Target, a DUF2922 domain-containing protein from Bacillaceae: MKTLELHFVTSAGKTARLTVEQPQEPVNPEEVKEAMQSIIDAGVFIDSEGNTYEEIKAARLVERTVTEYSLN

Starting binder, a nanobody: DVQLVESGGGLVQAGGSLRLSCAASGFTSSGYLEYWGRQAPGKGREWVSFIMVIGGYLAYASSVKGRFTISRDNAKNTLYLQMNNLKPEDTALYYCAKEDGSYSRGAPHSWGQGTQVTVSS

Predicted starting complex, target first:
């Protein structure tokens, strides 16, 4: 399963991250950029410390895999 | 501006479920972002969930992930929030917002009257 991580710079100058589950592929960077700008413009999205999102930093498509080993 | 009407709130016991609806009236162009926010007594507004209309990307605040599901009915231009396993801390006035296709950056969002959700223990 893949996730799309949206990275922003907050009003405190730190990186904040929003995670989108099950992104439609292929990921269109221009659509992602426009959506991230809309999040900034909405002004109600804040991190856990109350800082607003101010700038787009990056977007990442992340895939995690897990291999489980029996240790009994 | 699109006129938004929230409905589906109510009083429910902890562990219960509610489905909120946000109906839009009038003809509108699609924007980039539609979302649910909430405001609990004595607290500021917080976002709950959003959908990026272009691309269909969904996200949830960590406090509701795995319990709430956002969806849209494109034919009815209606946004939904399915809330399961409700907790007393979910008690709040829930409102929706849609960013229209205008280029008025920084224009204030209209928070309608909202729909009250109250979760008792």
């Amino acid at each position: 399963m893949k996730t799309l991580e949206l990275h922003f710079v907050t009003s405190a100058g730190k990186t904040a991250r929003l995670t989108v589950e099950q992104p439609q592929e292929p990921v269109n960077p221009e659509e992602v950029k426009e959506a991230m700008q809309s999040i900034i413009d909405a002004g109600v999205f804040i991190d856990s410390e109350g800082n607003t999102y101010e700038e787009i930093k990056a977007a990442r498509l992340v895939e995690r895999t897990v291999t489980e080993y029996s240790l009994n | 501006d699109v006129q938004l009407v929230e409905s589906g709130g109510g009083l429910v016991q902890a562990g219960g479920s509610l489905r909120l609806s946000c109906a839009a009236s009038g003809f509108t162009s699609s924007g980039y972002l539609e979302y649910w926010g909430r405001q609990a007594p004595g607290k500021g507004r917080e976002w709950v969930s959003f959908i990026m209309v272009i691309g269909g990307y969904l996200a949830y605040a960590s406090s509701v992930k795995g319990r709430f599901t956002i969806s849209r009915d494109n034919a009815k231009n209606t946004l939904y929030l399915q809330m399961n396993n409700l907790k007393p801390e979910d008690t709040a006035l829930y409102y929706c917002a849609k960013e229209d296709g205008s280029y008025s950056r920084g224009a204030p969002h209209s928070w309608g009257q909202g729909t009250q959700v109250t979760v008792s223990s």

The site spans a target helix from E31 to A42, strand residues including L4, L18 and V20, and loops around Q24 and F45. It is largely hydrophobic, with acidic groups along the helix. Numbering is sequential along each chain, with no antibody scheme. Every structure and binding effect here is computed, not measured. Each round modifies the working design, the best so far.

Round 1. The L33Y mutant is predicted to bind less avidly than the starting design. In CDR1, L33 rests against target S38, I39 and F45. The mutant cannot be placed reliably, but tyrosine may be too bulky for this spot. L33 stays.

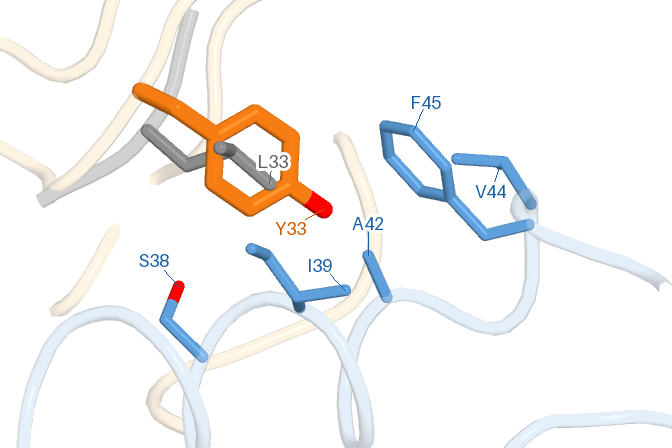
L33Y near target S38, I39 and F45, with the old side chain gray, the new one orange and target residues blue. These views use one predicted model apiece and draw its polar contacts as dashes; the text goes by what most predictions agree on, which may be fewer bonds.

Round 2. The F50W+I54Y+G55H+Y57L form is expected to perform on a par with the working design. Among these CDR2 residues, F50 covers target L18, I39 and F45, I54 meets target E31, and Y57 lies among target L4, V20, P23, Q24 and V32. The new contacts are uncertain, and the swaps could offset one another. None is kept.

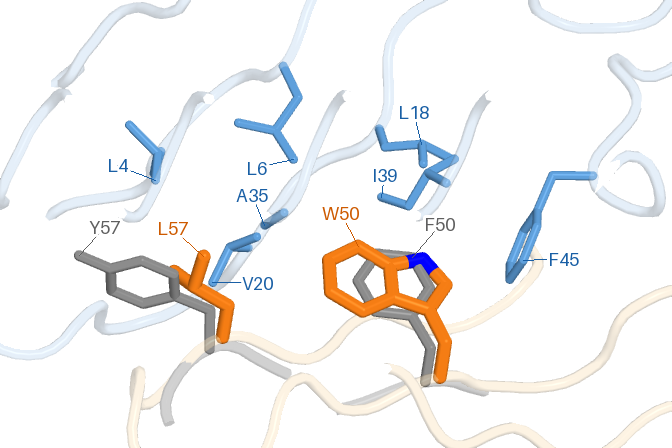
Y57L and F50W with target L4, L18, V20, I39 and F45.

Round 3. The modelled interaction of Y32K+Y57F+R105K+H109L keeps the strength of the working design. Beforehand, binder Y32 touches target E34, while in CDR3, H109 touches target A42 and R105 grazes target Q37 and D41. No dependable structure shows how the swaps are accommodated, and they are set aside.

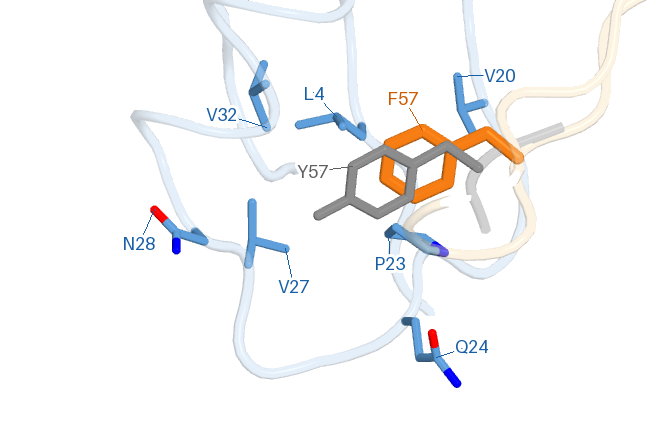
Y57F with target L4, V20, P23 and Q24.

Round 4. The computed binding call for F50G is a loss. Glycine removes the ring that covers target L18, I39 and F45. The resulting geometry is unclear, but this hydrophobic patch probably loses some burial. F50 stays.

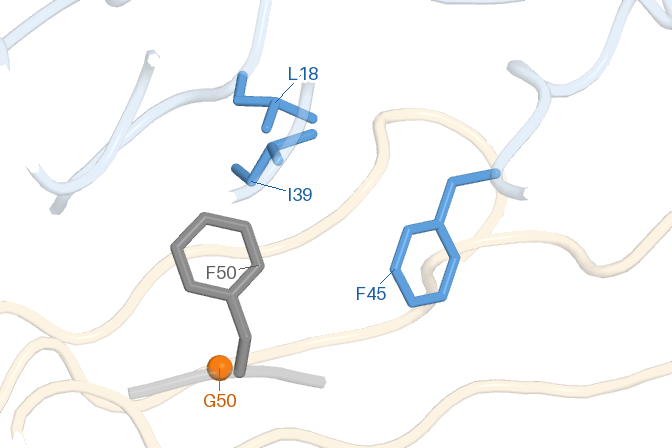
F50G with target L18, I39 and F45.

Round 5. Under G55R, predicted affinity moves sharply upward. Glycine only brushes target Q24 and E31. Arginine lies against target E31, forms a salt bridge with it and hydrogen-bonds to the target P26 backbone. Binder Y57 also trades its contact with target V32 for a hydrogen bond to the target Q24 backbone. These new polar links plausibly explain the gain, and G55R enters the working design.

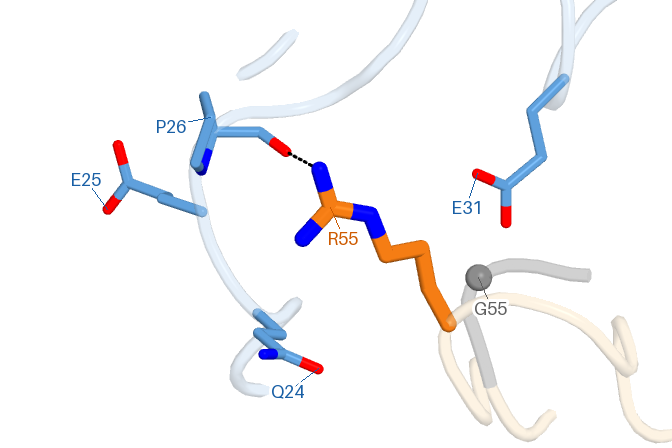
G55R with target Q24, P26 and E31.

Round 6. The M52Y mutant is expected to bind far less avidly than the working design. In CDR2, M52 fits against target L6 and A35. A rigid ring may not fit where flexible methionine does, though there is no trustworthy placement to confirm it. M52 stays.

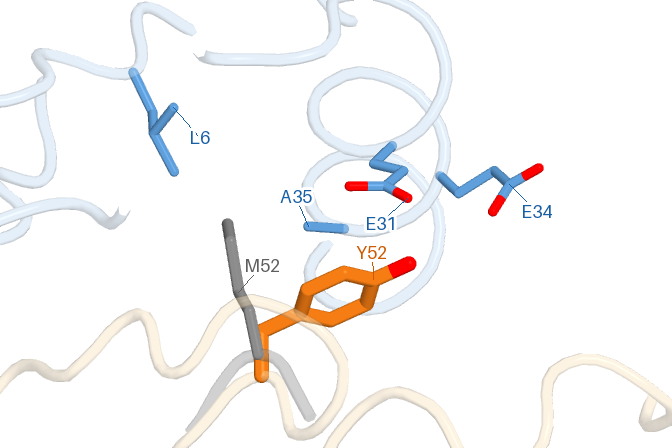
M52Y with target L6, E31, E34 and A35.

Round 7. The F50I+R55S+Y57V+L58Y form is predicted to perform far worse than the working design. It removes the binder rings at 50 and 57 from the hydrophobic surface, along with the arginine paired to target E31. The new arrangement is unresolved, and no single swap can be blamed. All are dropped.

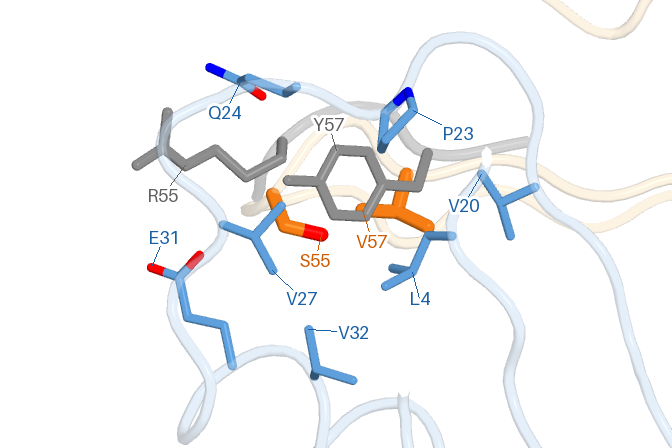
Y57V and R55S with target L4, V20, Q24 and E31.

Round 8. The modelled interaction of E99R gains strength over the working design. In CDR3, E99 hydrogen-bonds to target S38. Arginine retains that bond and adds packing and a salt bridge with target D41, which also gains a hydrogen bond from the binder G106 backbone. Binder M52 shifts from target L6 to V32. Reversing a negative charge near an aspartate is the likely benefit. E99R is carried forward.

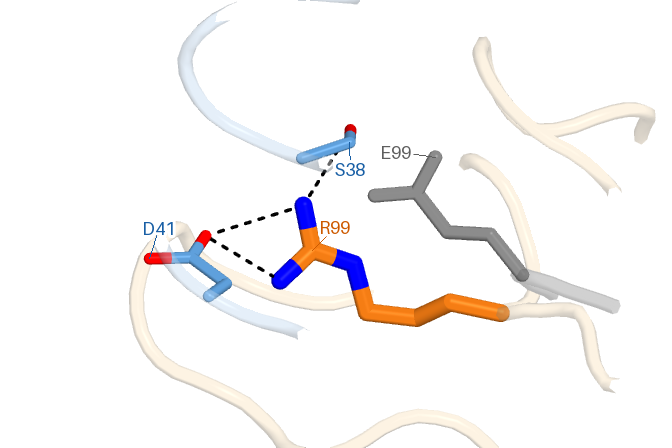
E99R with target S38 and D41.

Round 9. The computed binding call for Y32I+L33A+M52Y+R55I is a large loss. Binder Y32, L33 and M52 all line the target helix, while R55 now holds only the target P26 backbone. The variant has no reliable structure. M52Y is a suspect given round 6, but the other swaps may contribute. Nothing is kept.

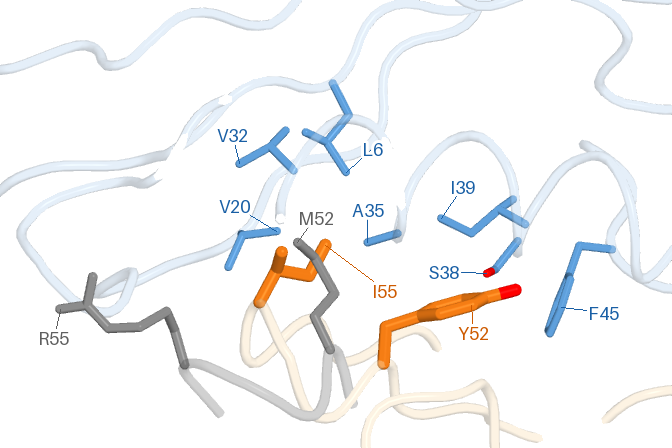
M52Y and R55I with target V32, A35, S38 and I39.

Round 10. Under Y57F, predicted affinity moves steeply downward. Binder Y57 nestles against target L4, V20, P23 and Q24, and phenylalanine lacks the hydroxyl that presumably bonds to the Q24 backbone. That bond appears only with round 5, which could explain why the sets containing Y57L and Y57F are tolerated in rounds 2 and 3. This is tentative, as the mutant cannot be placed with confidence. Y57 stays.

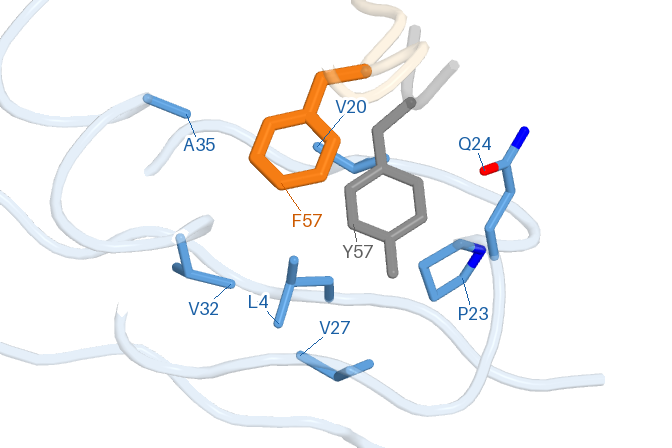
Y57F with target L4, V20, P23 and Q24.

Round 11. The L33S+F50V+R99H+H109Q mutant is predicted to bind far less avidly than the working design. It shrinks side chains that cover target I39 and F45, removes the arginine paired with target D41, and replaces the histidine beside target S38 and A42. Packing and charge pairing probably both suffer, although the new contacts are unknown. The set is discarded.

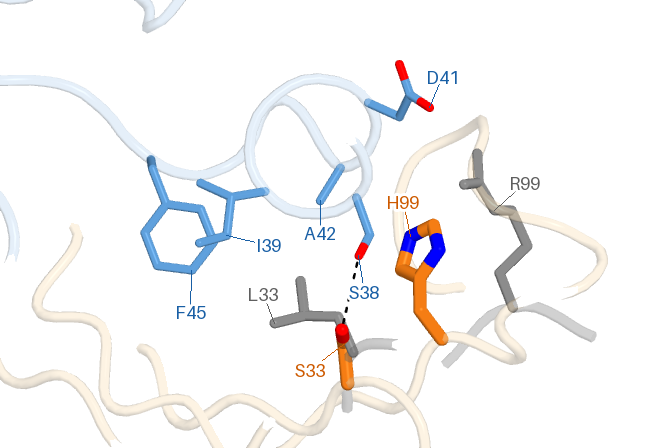
R99H and L33S with target S38, I39, D41 and F45.

Round 12. The M52Y form, now with R99 present, is expected to perform far worse than the working design. Methionine touches target V32 and A35, whereas tyrosine keeps only A35. Binder Y32 loses target E34 and A35, and binder Y35 loses target A42. Contacts gained elsewhere, such as binder Y103 with target Q37, apparently do not compensate. The ring seems to unseat CDR1 from the helix, and M52 stays.

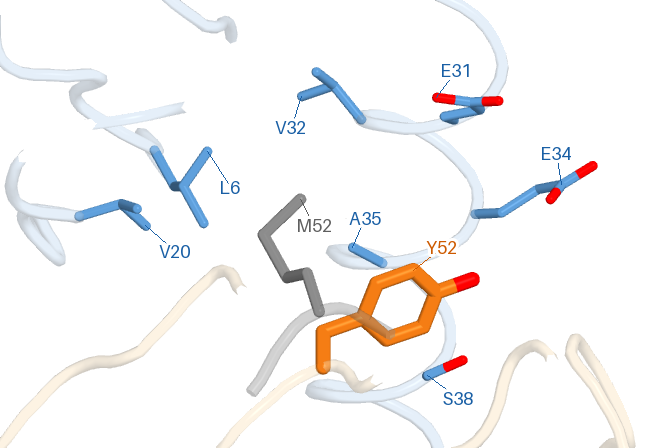
M52Y with target V32, E34 and A35.

Round 13. The modelled interaction of Y57W loses much strength against the working design. Tryptophan retains target L4 and V20 and reaches V32 and A35, but gives up P23 and Q24, including the backbone hydrogen bond. Binder L33, M52 and I54 also lose contacts with the helix, suggesting that the larger ring disturbs the wider fit. The swap is dropped.

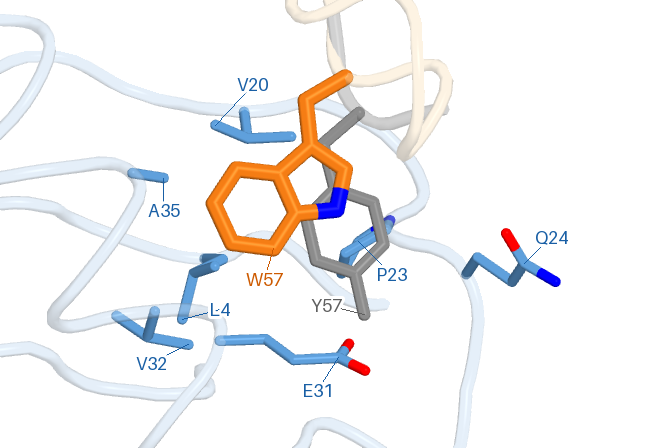
Y57W with target L4, V20, Q24, V32 and A35.

Round 14. The computed binding call for Y32I+R55S+L58I+H109W is a gain. Binder I32 keeps target E34 and A35 and adds E31. At binder position 55, the bond to the target P26 backbone gives way to hydrogen bonds from serine's side chain and backbone to target E31. That glutamate also gains a bond from the binder I54 backbone and contact with binder M52.

Binder I58 remains peripheral, and W109 meets target S38 and A42 as histidine does. Binder L33 loses target F45, and binder G106 loses its bond to target D41. Closer engagement of target E31 may drive the gain, but no swap is isolated. All four join the working design.

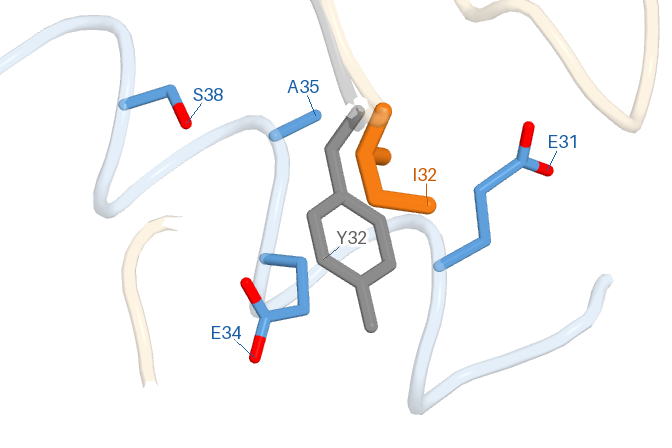
Y32I with target E31, E34 and A35.

Round 15. Under L33A+I54P+Y57W+S104T, predicted affinity falls a long way. Alanine loses target A35 and I39 and hardly reaches S38. Proline has no backbone NH to donate to target E31, and that bond disappears. Tryptophan keeps the bond to target Q24, while threonine makes no lasting contact. The losses at binder positions 33 and 54 are plausible causes, though Y57W may share the cost. The set is rejected.

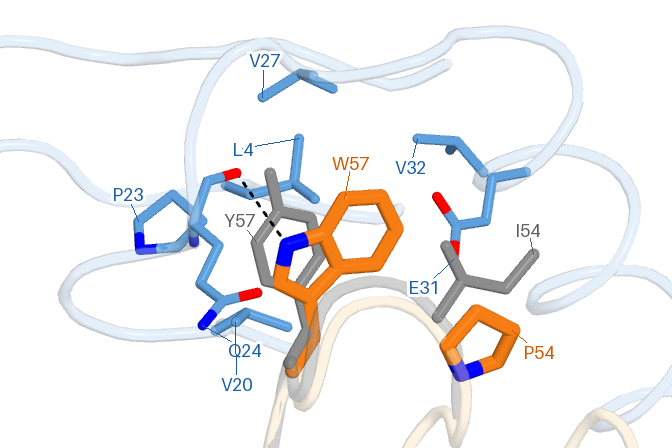
Y57W and I54P with target V20, P23, Q24 and E31.

Round 16. The Y57W mutant is expected to bind less avidly than the working design. Here tryptophan preserves tyrosine's contacts, including the target Q24 backbone bond, and adds target V32. However, binder I54 loses both its packing and its hydrogen bond with target E31. As in round 13, extra bulk appears to displace a neighbour. Y57 stays.

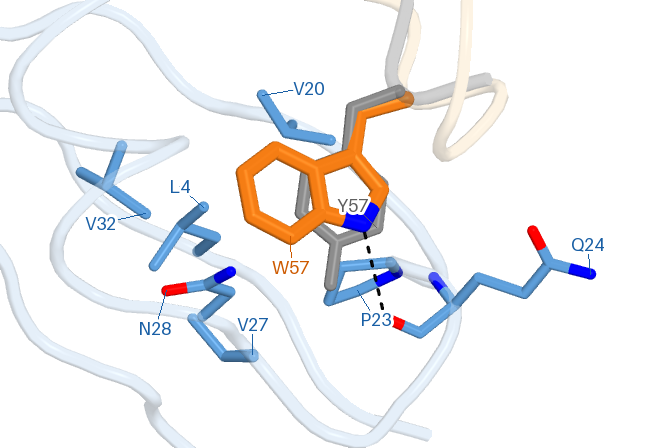
Y57W with target L4, V20, Q24, V27 and V32.

Round 17. The I32K+V53Y+Y103S+W109I form is predicted to perform far worse than the working design. Binder I32 and W109 sit against opposite ends of the target's E31 to A42 stretch, while binder V53 and Y103 only skim it. Without a credible structure for the variant, the contacts do not explain the loss. The swaps are dropped.

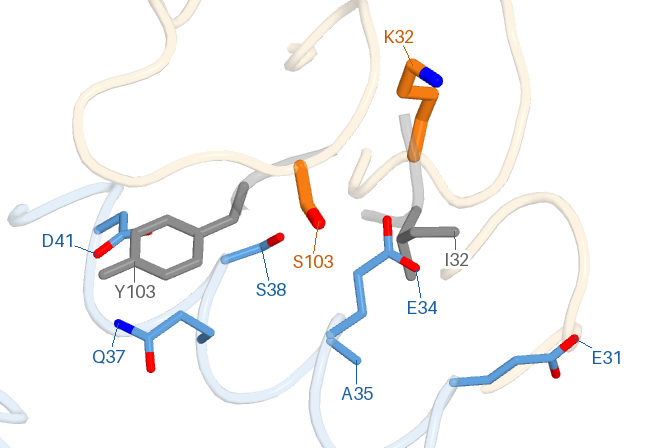
I32K and Y103S with target E31, E34, Q37 and D41.

The best design comes from round 14 and carries Y32I+G55S+L58I+E99R+H109W relative to the start. It is predicted to bind far better than the starting nanobody, with moderate confidence in the modelled interface.

Final sequence: DVQLVESGGGLVQAGGSLRLSCAASGFTSSGILEYWGRQAPGKGREWVSFIMVISGYIAYASSVKGRFTISRDNAKNTLYLQMNNLKPEDTALYYCAKRDGSYSRGAPWSWGQGTQVTVSS

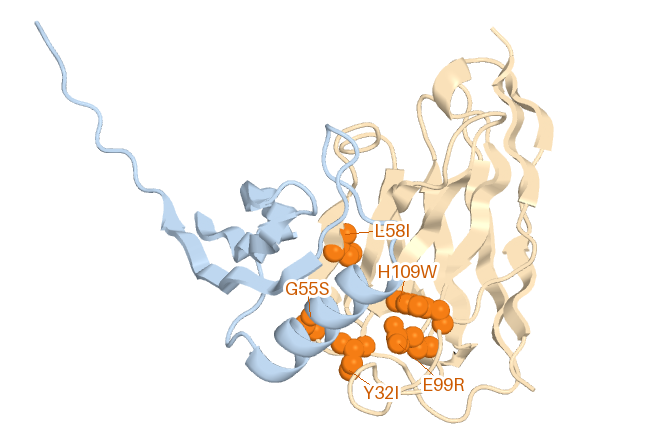
The final complex, with the target pale blue, the binder pale orange and side chains that differ from the start as orange spheres.

The predictions favor a binder that covers the target's hydrophobic L18, I39, V44 and F45 with aromatic residues, here Y35, W47 and F50. Along the target helix they favor medium-sized nonpolar side chains at binder L33 and M52. Tyrosine is preferred at binder position 57, where it lies against target L4, V20 and P23 and bonds to the Q24 backbone.

They also favor partners for the target's acids: binder R99 for D41, and hydrogen-bond donors at binder positions 54 and 55 for E31. Arginine at 55 helps on its own, whereas S55, I32, I58 and W109 are supported only as a group. The binder swaps they discourage are tyrosine at 33 or 52, glycine at 50, and phenylalanine or tryptophan at 57 once its hydrogen bond is in place. Proline at 54 is probably best avoided too.